Scientist: The target is a CHRD domain-containing protein from the PVC group of bacteria.
Target sequence: MAFVNNRRRPAARQFLRAGLGFLALLVSGTVACAQSATSAPANKYVPQAHFVDVQRSFVPSGTAAVPGAGVRAFQDPEPEAGGTERFELRWYANPPGLPPGVVLLLETIQERSATIKNHVLRSDRKSEGHVRSVIEITPEQIRQAGRILKWRARIVWRGRLLATRTCPDWDG
Starting binder: MSEDDEDELDLNYPASNPEERNAVIVDVAVFMIRQGSPNEDPAYRILRDLLRSGRIKNLEGYGLSPEIEARLQ

The predicted pose of the binder on its target:
């Protein structure tokens, strides 16, 4: 996998960062003549990944049962009683793998909040092949703003989007 | 200060050492800028603050466009 690096080498780019890689550099044939491994290796290896599956589950708070109310711990609790929204993200890191620093970003919209909330998990080691990651939204957050209405999962590396998987109705 | 940055990006990220927290913030901020997110303006402000304060050394390896680099001044 190669990063797409359409940005110039620091030295050449900085001296000619007046942009255009600078066209003057390109025109002078500096890139063509001297820089085989030049400032424009536009198709350098880019890390690749994709989602295999996103499974969502709700784990009720175990102590939410109230004896006097007839509520049992295994009953499906109301959002105000609390619980964990659990997102199991199964994804695949293409060979030769992703360096440390992969960010899994889960964007959510809750029943009582129109604001997109960003839940993040960052890898501190290389990822290769099949990976399972879990993002959990706390009972407190669920109690405050409700269940997850919409979600969109993203795989990000160094600010670059590698993959997206959305719930069916993310756009409407 | 980092906690304020997380709030401005609506981030929910477990506490960690300051360097890891800053790395997450940088990755997310750059991503938001590239996507044209509504959080783009806070993302630029946060990156500038991190660079000017020395909490991050630079953004090498992110491959930022000249337009983005100019706005980080």
Every structure here is a model, and every verdict on binding is a prediction computed from the modelled interface, not a measurement. First variant: D10E, V24E and D27E together. Do these replacements compromise recognition of the target?

Colleague: Yes, recognition is predicted to be badly compromised, so the starting design stays the best design so far. D10 sits in a binder loop, where it touches the target's K117 and pairs backbone to backbone with N118. E10 holds neither contact. On helix 2, E24 still reaches V120 and R122, and E27 keeps V103 while its side chain gains hydrogen bonds to the backbone of R158 and G159. But the whole pose shifts, R34 and Y62 lose contacts, and the binder's E20 ends up near the target's D124. Two negative charges that close probably repel. The three replacements came together, so none can be blamed alone.

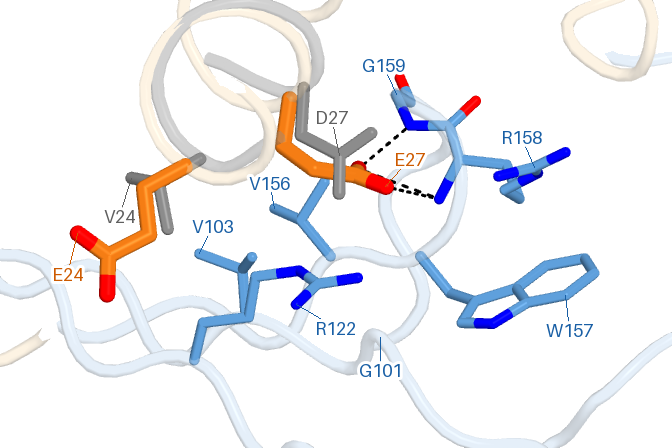
Close-up of D27E and V24E, old side chains gray and new ones orange, with target residues including V103, R122, R158 and G159 in blue; the old binder is laid onto the new pose. These views use one predicted model apiece and draw its polar contacts as dashes; the text goes by what most predictions agree on, which may be fewer bonds.

Scientist: Next, L11I alone, in the same loop. Does it give this binder better affinity for the target than the best design so far has?

Colleague: No, about equal affinity is predicted, and L11I is not carried forward. L11 makes only slight contact with the target's N118 and V120, and I11 does the same. The two side chains are similar in size and equally nonpolar, which probably explains why so little changes.

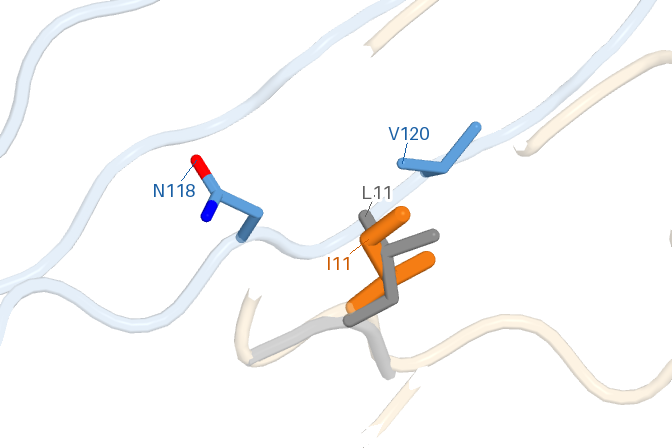
Close-up of L11I on the binder, with the target's N118 and V120.

Scientist: Now L11I, Y13F and R34W in one variant. Classify the effect on interface affinity: enhancing, neutral or detrimental?

Colleague: Neutral, by the prediction, so the best design so far is unchanged. I11 now rests against V120. F13, in the loop, keeps Y13's contacts with V120 and R122 and adds L121. R34, near the end of helix 2, uses its side chain to hydrogen-bond to the backbone of R158 and G159, but it also lies near the target's R160, another positive charge. W34 gives up those hydrogen bonds and the awkward neighbor, keeping contact with G159. These gains and losses may roughly cancel.

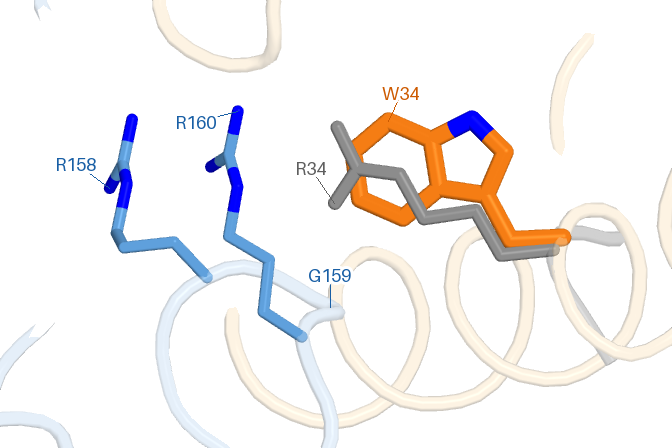
Close-up of R34W on the binder, with the target's R158, G159 and R160.

Scientist: Position 10 again, with D10N on its own. Does it compromise recognition of the target?

Colleague: No, recognition is predicted to improve, and D10N is carried forward. The contacts don't explain why. N10 still touches K117 and still pairs through its backbone with N118, just as D10 does, and Y62 even loses a backbone hydrogen bond to R160. What the replacement removes is a negative charge. With K117 nearby, that charge might have been expected to help, so the reason stays open.

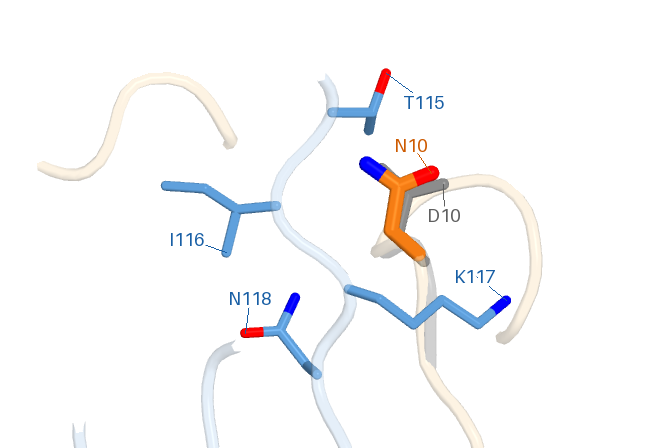
Close-up of D10N on the binder, with the target's T115, I116, K117 and N118.

Scientist: The same change on helix 2, then: D27N. Better affinity than the best design so far?

Colleague: No, about equal affinity is expected, and D27 stays. In the current model D27 touches V103 and forms a salt bridge with the target's R122. N27 has no charge to offer R122, but its side chain hydrogen-bonds to the backbone of G101, R158 and G159, and it still touches V103. New hydrogen bonds probably make up for the lost charge pair.

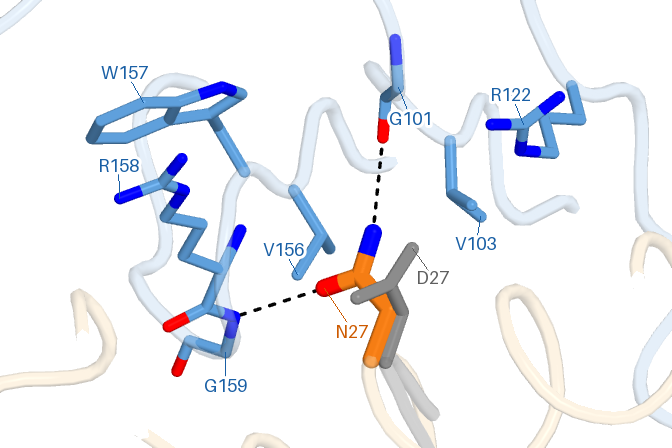
Close-up of D27N on the binder, with target residues including G101, V103, R122, R158 and G159.

Scientist: N12I with P14K, both in the loop. Enhancing, neutral or detrimental?

Colleague: Enhancing, according to the prediction, and both replacements are carried forward. N12 pairs through its backbone with N118 and V120, and it also hydrogen-bonds to H119. I12 keeps the backbone pairing, drops the bond to H119, and lies against both K117 and H119. Its larger nonpolar surface probably suits that spot. P14 has only a glancing contact with V120, and K14 has no lasting one. The contacts point towards I12, but the two were not tested apart.

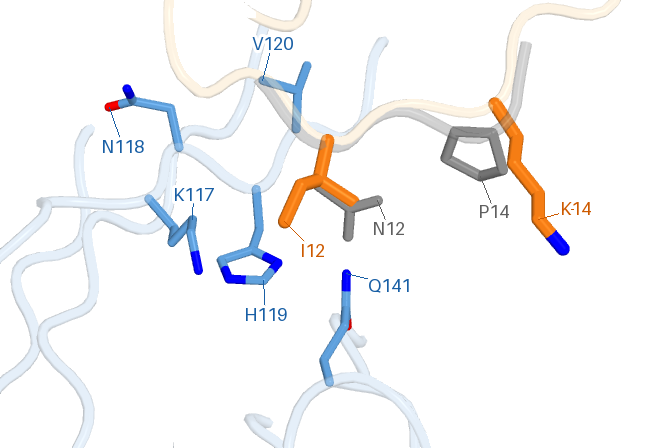
Close-up of N12I and P14K on the binder, with target residues including K117, N118, H119 and V120.

Scientist: On helix 2, A23Q and R34K. Do they compromise recognition?

Colleague: No, recognition is predicted to be unaffected, and neither is kept. Q23 makes fuller contact with R122 than the small A23 does. K34 loses R34's side-chain hydrogen bonds to the backbone of R158 and G159, keeping only a light touch on G159. D27 regains its salt bridge with R122. A modest gain at one end of the helix may offset a modest loss at the other.

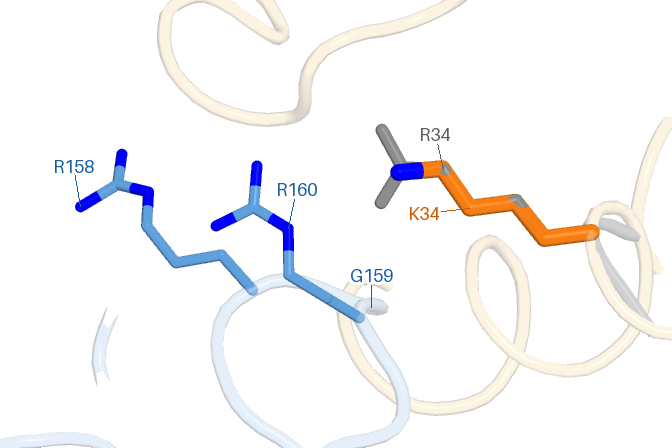
Close-up of R34K on the binder, with the target's R158, G159 and R160.

Scientist: L9I, Q35N and Y62L, spread over helix 1, helix 2 and a late loop. Do they give better affinity than the best design so far?

Colleague: No, about equal affinity is predicted, and the best design so far stands. Position 9 hydrogen-bonds to N118 through its backbone, which I9 still does. N35 keeps a slight contact with L161 but not with R154. L62 still rests on R158, though the backbone hydrogen bond to R160 is gone. The side chains at 9 and 62 probably matter little as long as they stay nonpolar enough to fill the same space.

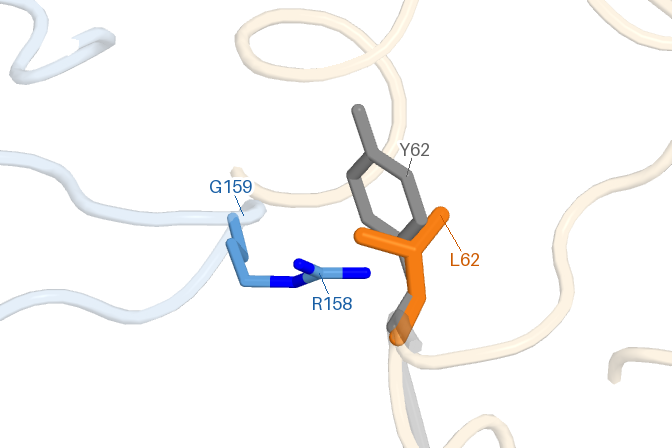
Close-up of Y62L on the binder, with the target's R158 and G159.

Scientist: P18E, at the start of helix 2. Enhancing, neutral or detrimental?

Colleague: Neutral, in the prediction, and P18 stays. Neither P18 nor E18 has any lasting contact with the target. A replacement this far from the interface would be expected to change little there.

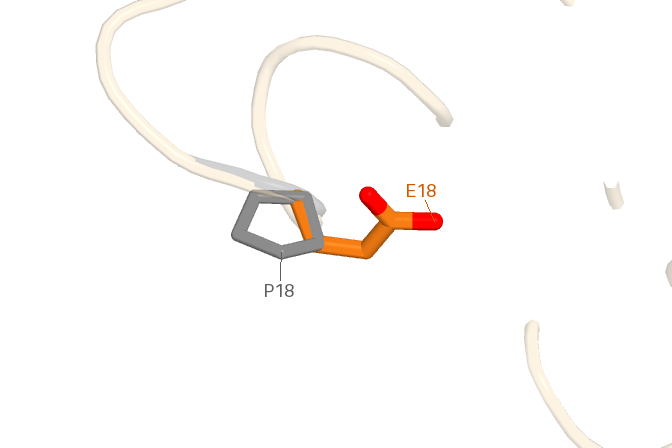
Close-up of P18E on the binder, where no target residue is close enough to be drawn.

Scientist: Y13H together with D27N. Do they compromise recognition?

Colleague: No, the model has recognition unaffected, and neither is carried forward. Y13 lies across V120, L121 and R122, while the smaller H13 keeps only V120. N27 again uses its side chain to hydrogen-bond to the backbone of G101, R158 and G159 and keeps V103. L11 also picks up contact with N118. Those additions may balance what is lost at 13.

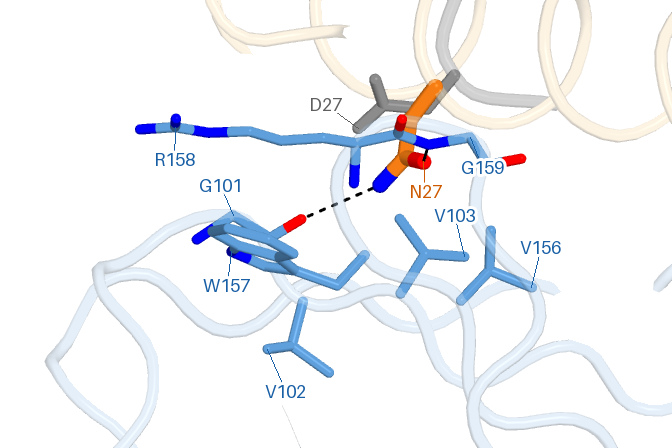
Close-up of D27N on the binder, with target residues including G101, V103, R158 and G159.

Scientist: Three on helix 2: E20N, A23G and D27K. Better affinity than the best design so far?

Colleague: No, much poorer affinity is predicted, and all three are dropped. The model can't place this variant on the target with any confidence, so there are no new contacts to read. Before the change, E20 and A23 lie lightly against R122, and D27 touches V103. K27 would bring a positive charge towards the target's R122, which probably repels it. That is only one candidate, since the three were changed together.

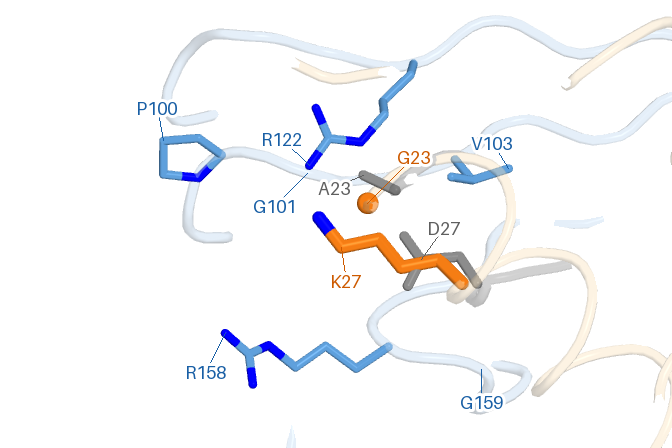
Close-up of D27K and A23G on the binder, with target residues including G101, V103, R122 and R158; the variant is laid onto the earlier design's pose.

Scientist: N10D, Y13D and F31L. How would you classify them?

Colleague: Detrimental, by the prediction, so N10, Y13 and F31 remain. D10 keeps its backbone pairing with N118 but loses contact with T115. D13 keeps V120 and loses L121 and R122. F31, on helix 2, reaches L105, R154, V156, G159 and L161, and L31 holds only the last two. Losing the broad aromatic ring may cost the most contact, but this variant can't separate the three effects.

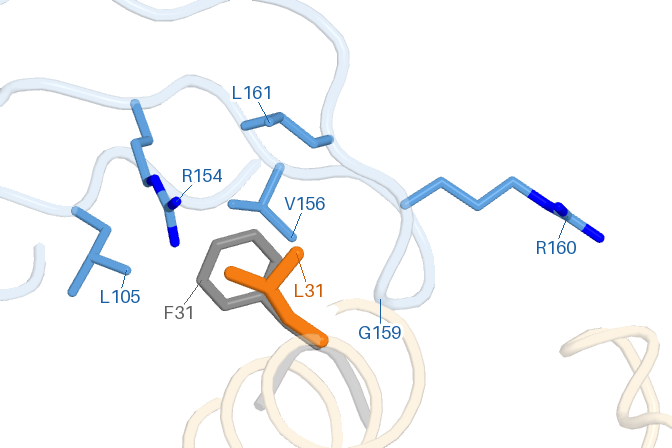
Close-up of F31L on the binder, with target residues including L105, R154, V156 and L161.

Scientist: N10F by itself. Does it compromise recognition?

Colleague: Yes, recognition is predicted to be compromised, and N10 stays. N10 touches T115 and hydrogen-bonds to N118 through its backbone. F10 loses all of that, with only slight contact left on N118 and V120. The backbone pairing moves to L11, while I12 loses its hold on K117, H119 and the backbone of N118. A bulky aromatic side chain probably can't take the place of a small polar one here without disturbing its neighbors.

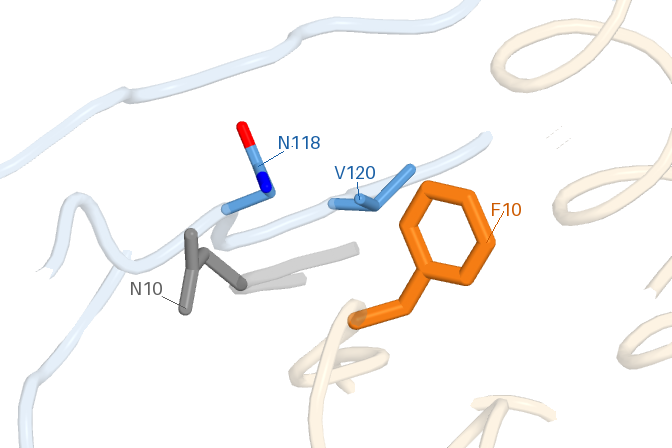
Close-up of N10F on the binder, with the target's N118 and V120; the old binder is laid onto the new pose.

Scientist: And F31A, also alone. Better affinity?

Colleague: No, far poorer affinity is predicted, and F31 stays. A31 still touches V156 and G159 but no longer reaches L105, R154 or L161. A few new contacts appear elsewhere, including E20 against R122 and D27 against R158, without making up the difference. Here the loss belongs to one replacement: the small side chain probably leaves much of the nonpolar surface unfilled.

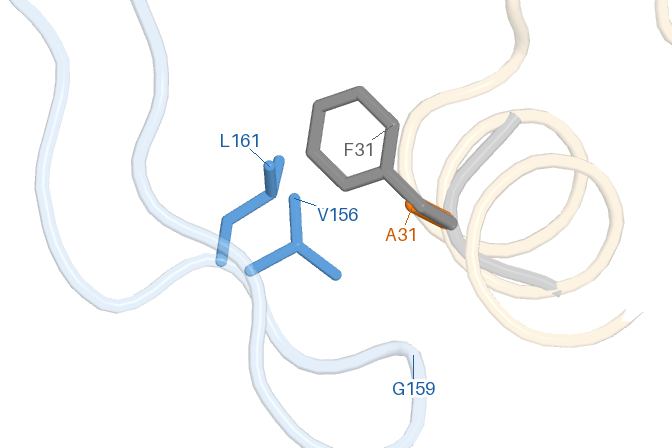
Close-up of F31A on the binder, with the target's V156, G159 and L161; the old binder is laid onto the new pose.

Scientist: N10Q, L11V and E60K, all in loops. Enhancing, neutral or detrimental?

Colleague: Neutral, as predicted, and none is kept. Q10 still touches T115 and pairs with N118, though with one backbone hydrogen bond fewer. V11 has a lighter hold on V120 than L11, and K60 brushes R158 much as E60 does. The pose shifts somewhat. Q10 is polar and uncharged like N10, which may be why it is tolerated.

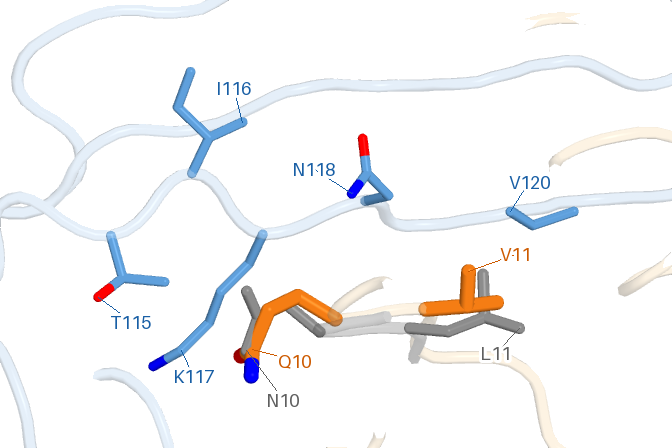
Close-up of N10Q and L11V on the binder, with target residues including T115, K117, N118 and V120.

Scientist: F31Y, R34F and Y62H. Do they compromise recognition?

Colleague: No, recognition is predicted to be unaffected, and the best design so far stands. Y31 keeps most of F31's contacts, losing L161, and its side chain adds hydrogen bonds to E107 and R154. F34 swaps R34's hydrogen bonds for contact with G159 and R160. H62 still meets R158 but loses the backbone hydrogen bond to R160. Keeping an aromatic ring at 31 probably preserves most of the fit.

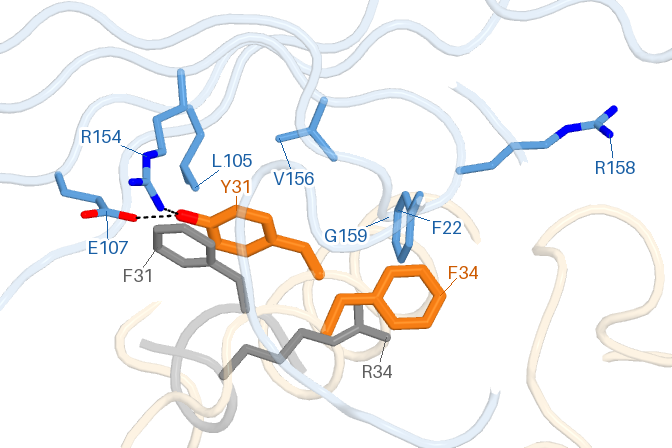
Close-up of F31Y and R34F on the binder, with target residues including L105, E107, R154, V156 and G159.

Scientist: M1S, L11I and S16K. Do they give better affinity than the best design so far?

Colleague: Yes, better affinity is predicted, and all three are carried forward. S16, in the loop before helix 2, touches nothing on the target, while K16 forms a salt bridge with D124. D27 also regains its salt bridge with R122. Position 1 has no lasting contact either way, and I11 touches N118 and V120 more lightly than L11. Opposite charges attract, so K16 is the likeliest contributor, though it wasn't tested alone.

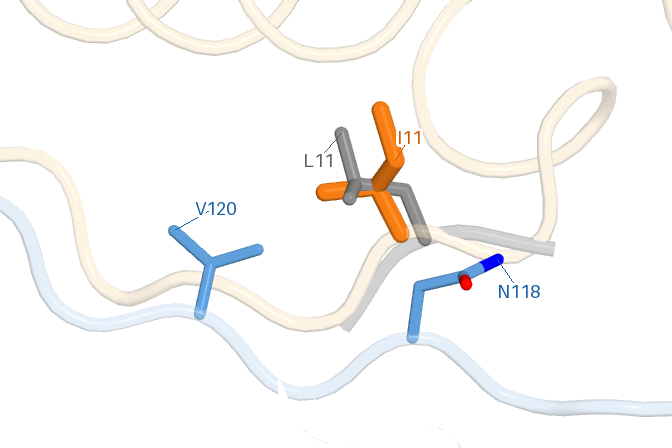
Close-up of L11I on the binder, with the target's N118 and V120; the old binder is laid onto the new pose.

Scientist: So which design ends up best?

Colleague: This last one, which carries M1S, D10N, L11I, N12I, P14K and S16K. It is predicted to bind far better than the starting design, though whether it binds at all is unknown.
Final design: SSEDDEDELNIIYKAKNPEERNAVIVDVAVFMIRQGSPNEDPAYRILRDLLRSGRIKNLEGYGLSPEIEARLQ

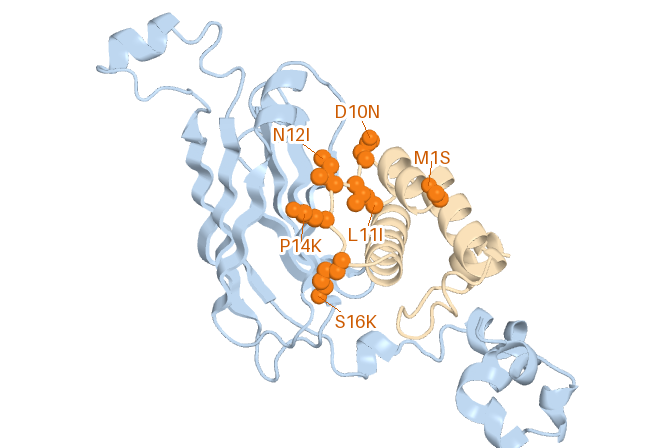
The whole final complex, target pale blue and binder pale orange, with the side chains that differ from the start shown as orange spheres.

Scientist: What does this target want from a binder?

Colleague: The predictions favor three things. First, a loop whose backbone pairs with the target's N118 and V120. Within it, position 10 favors asparagine: aspartate ranks lower, phenylalanine disrupts the pairing, and glutamine is tolerated in company. Position 12 seems to favor a nonpolar side chain against K117 and H119, though I12 arrived with K14.

Second, a large aromatic at 31, filling the surface around L105, V156 and L161. Alanine there is costly, and tyrosine is tolerated alongside other changes.

Third, charges that match the target's. Lysine at 16 can meet D124. At 27, near R122, aspartate and asparagine do equally well, while the variants carrying lysine or glutamate there fall far behind, each with other changes that may share the blame.

Positions 11, 34 and 62 look forgiving, at least for the replacements tried. What the predictions warn against is shrinking the aromatic at 31, putting bulk at 10, and placing a charge beside its like.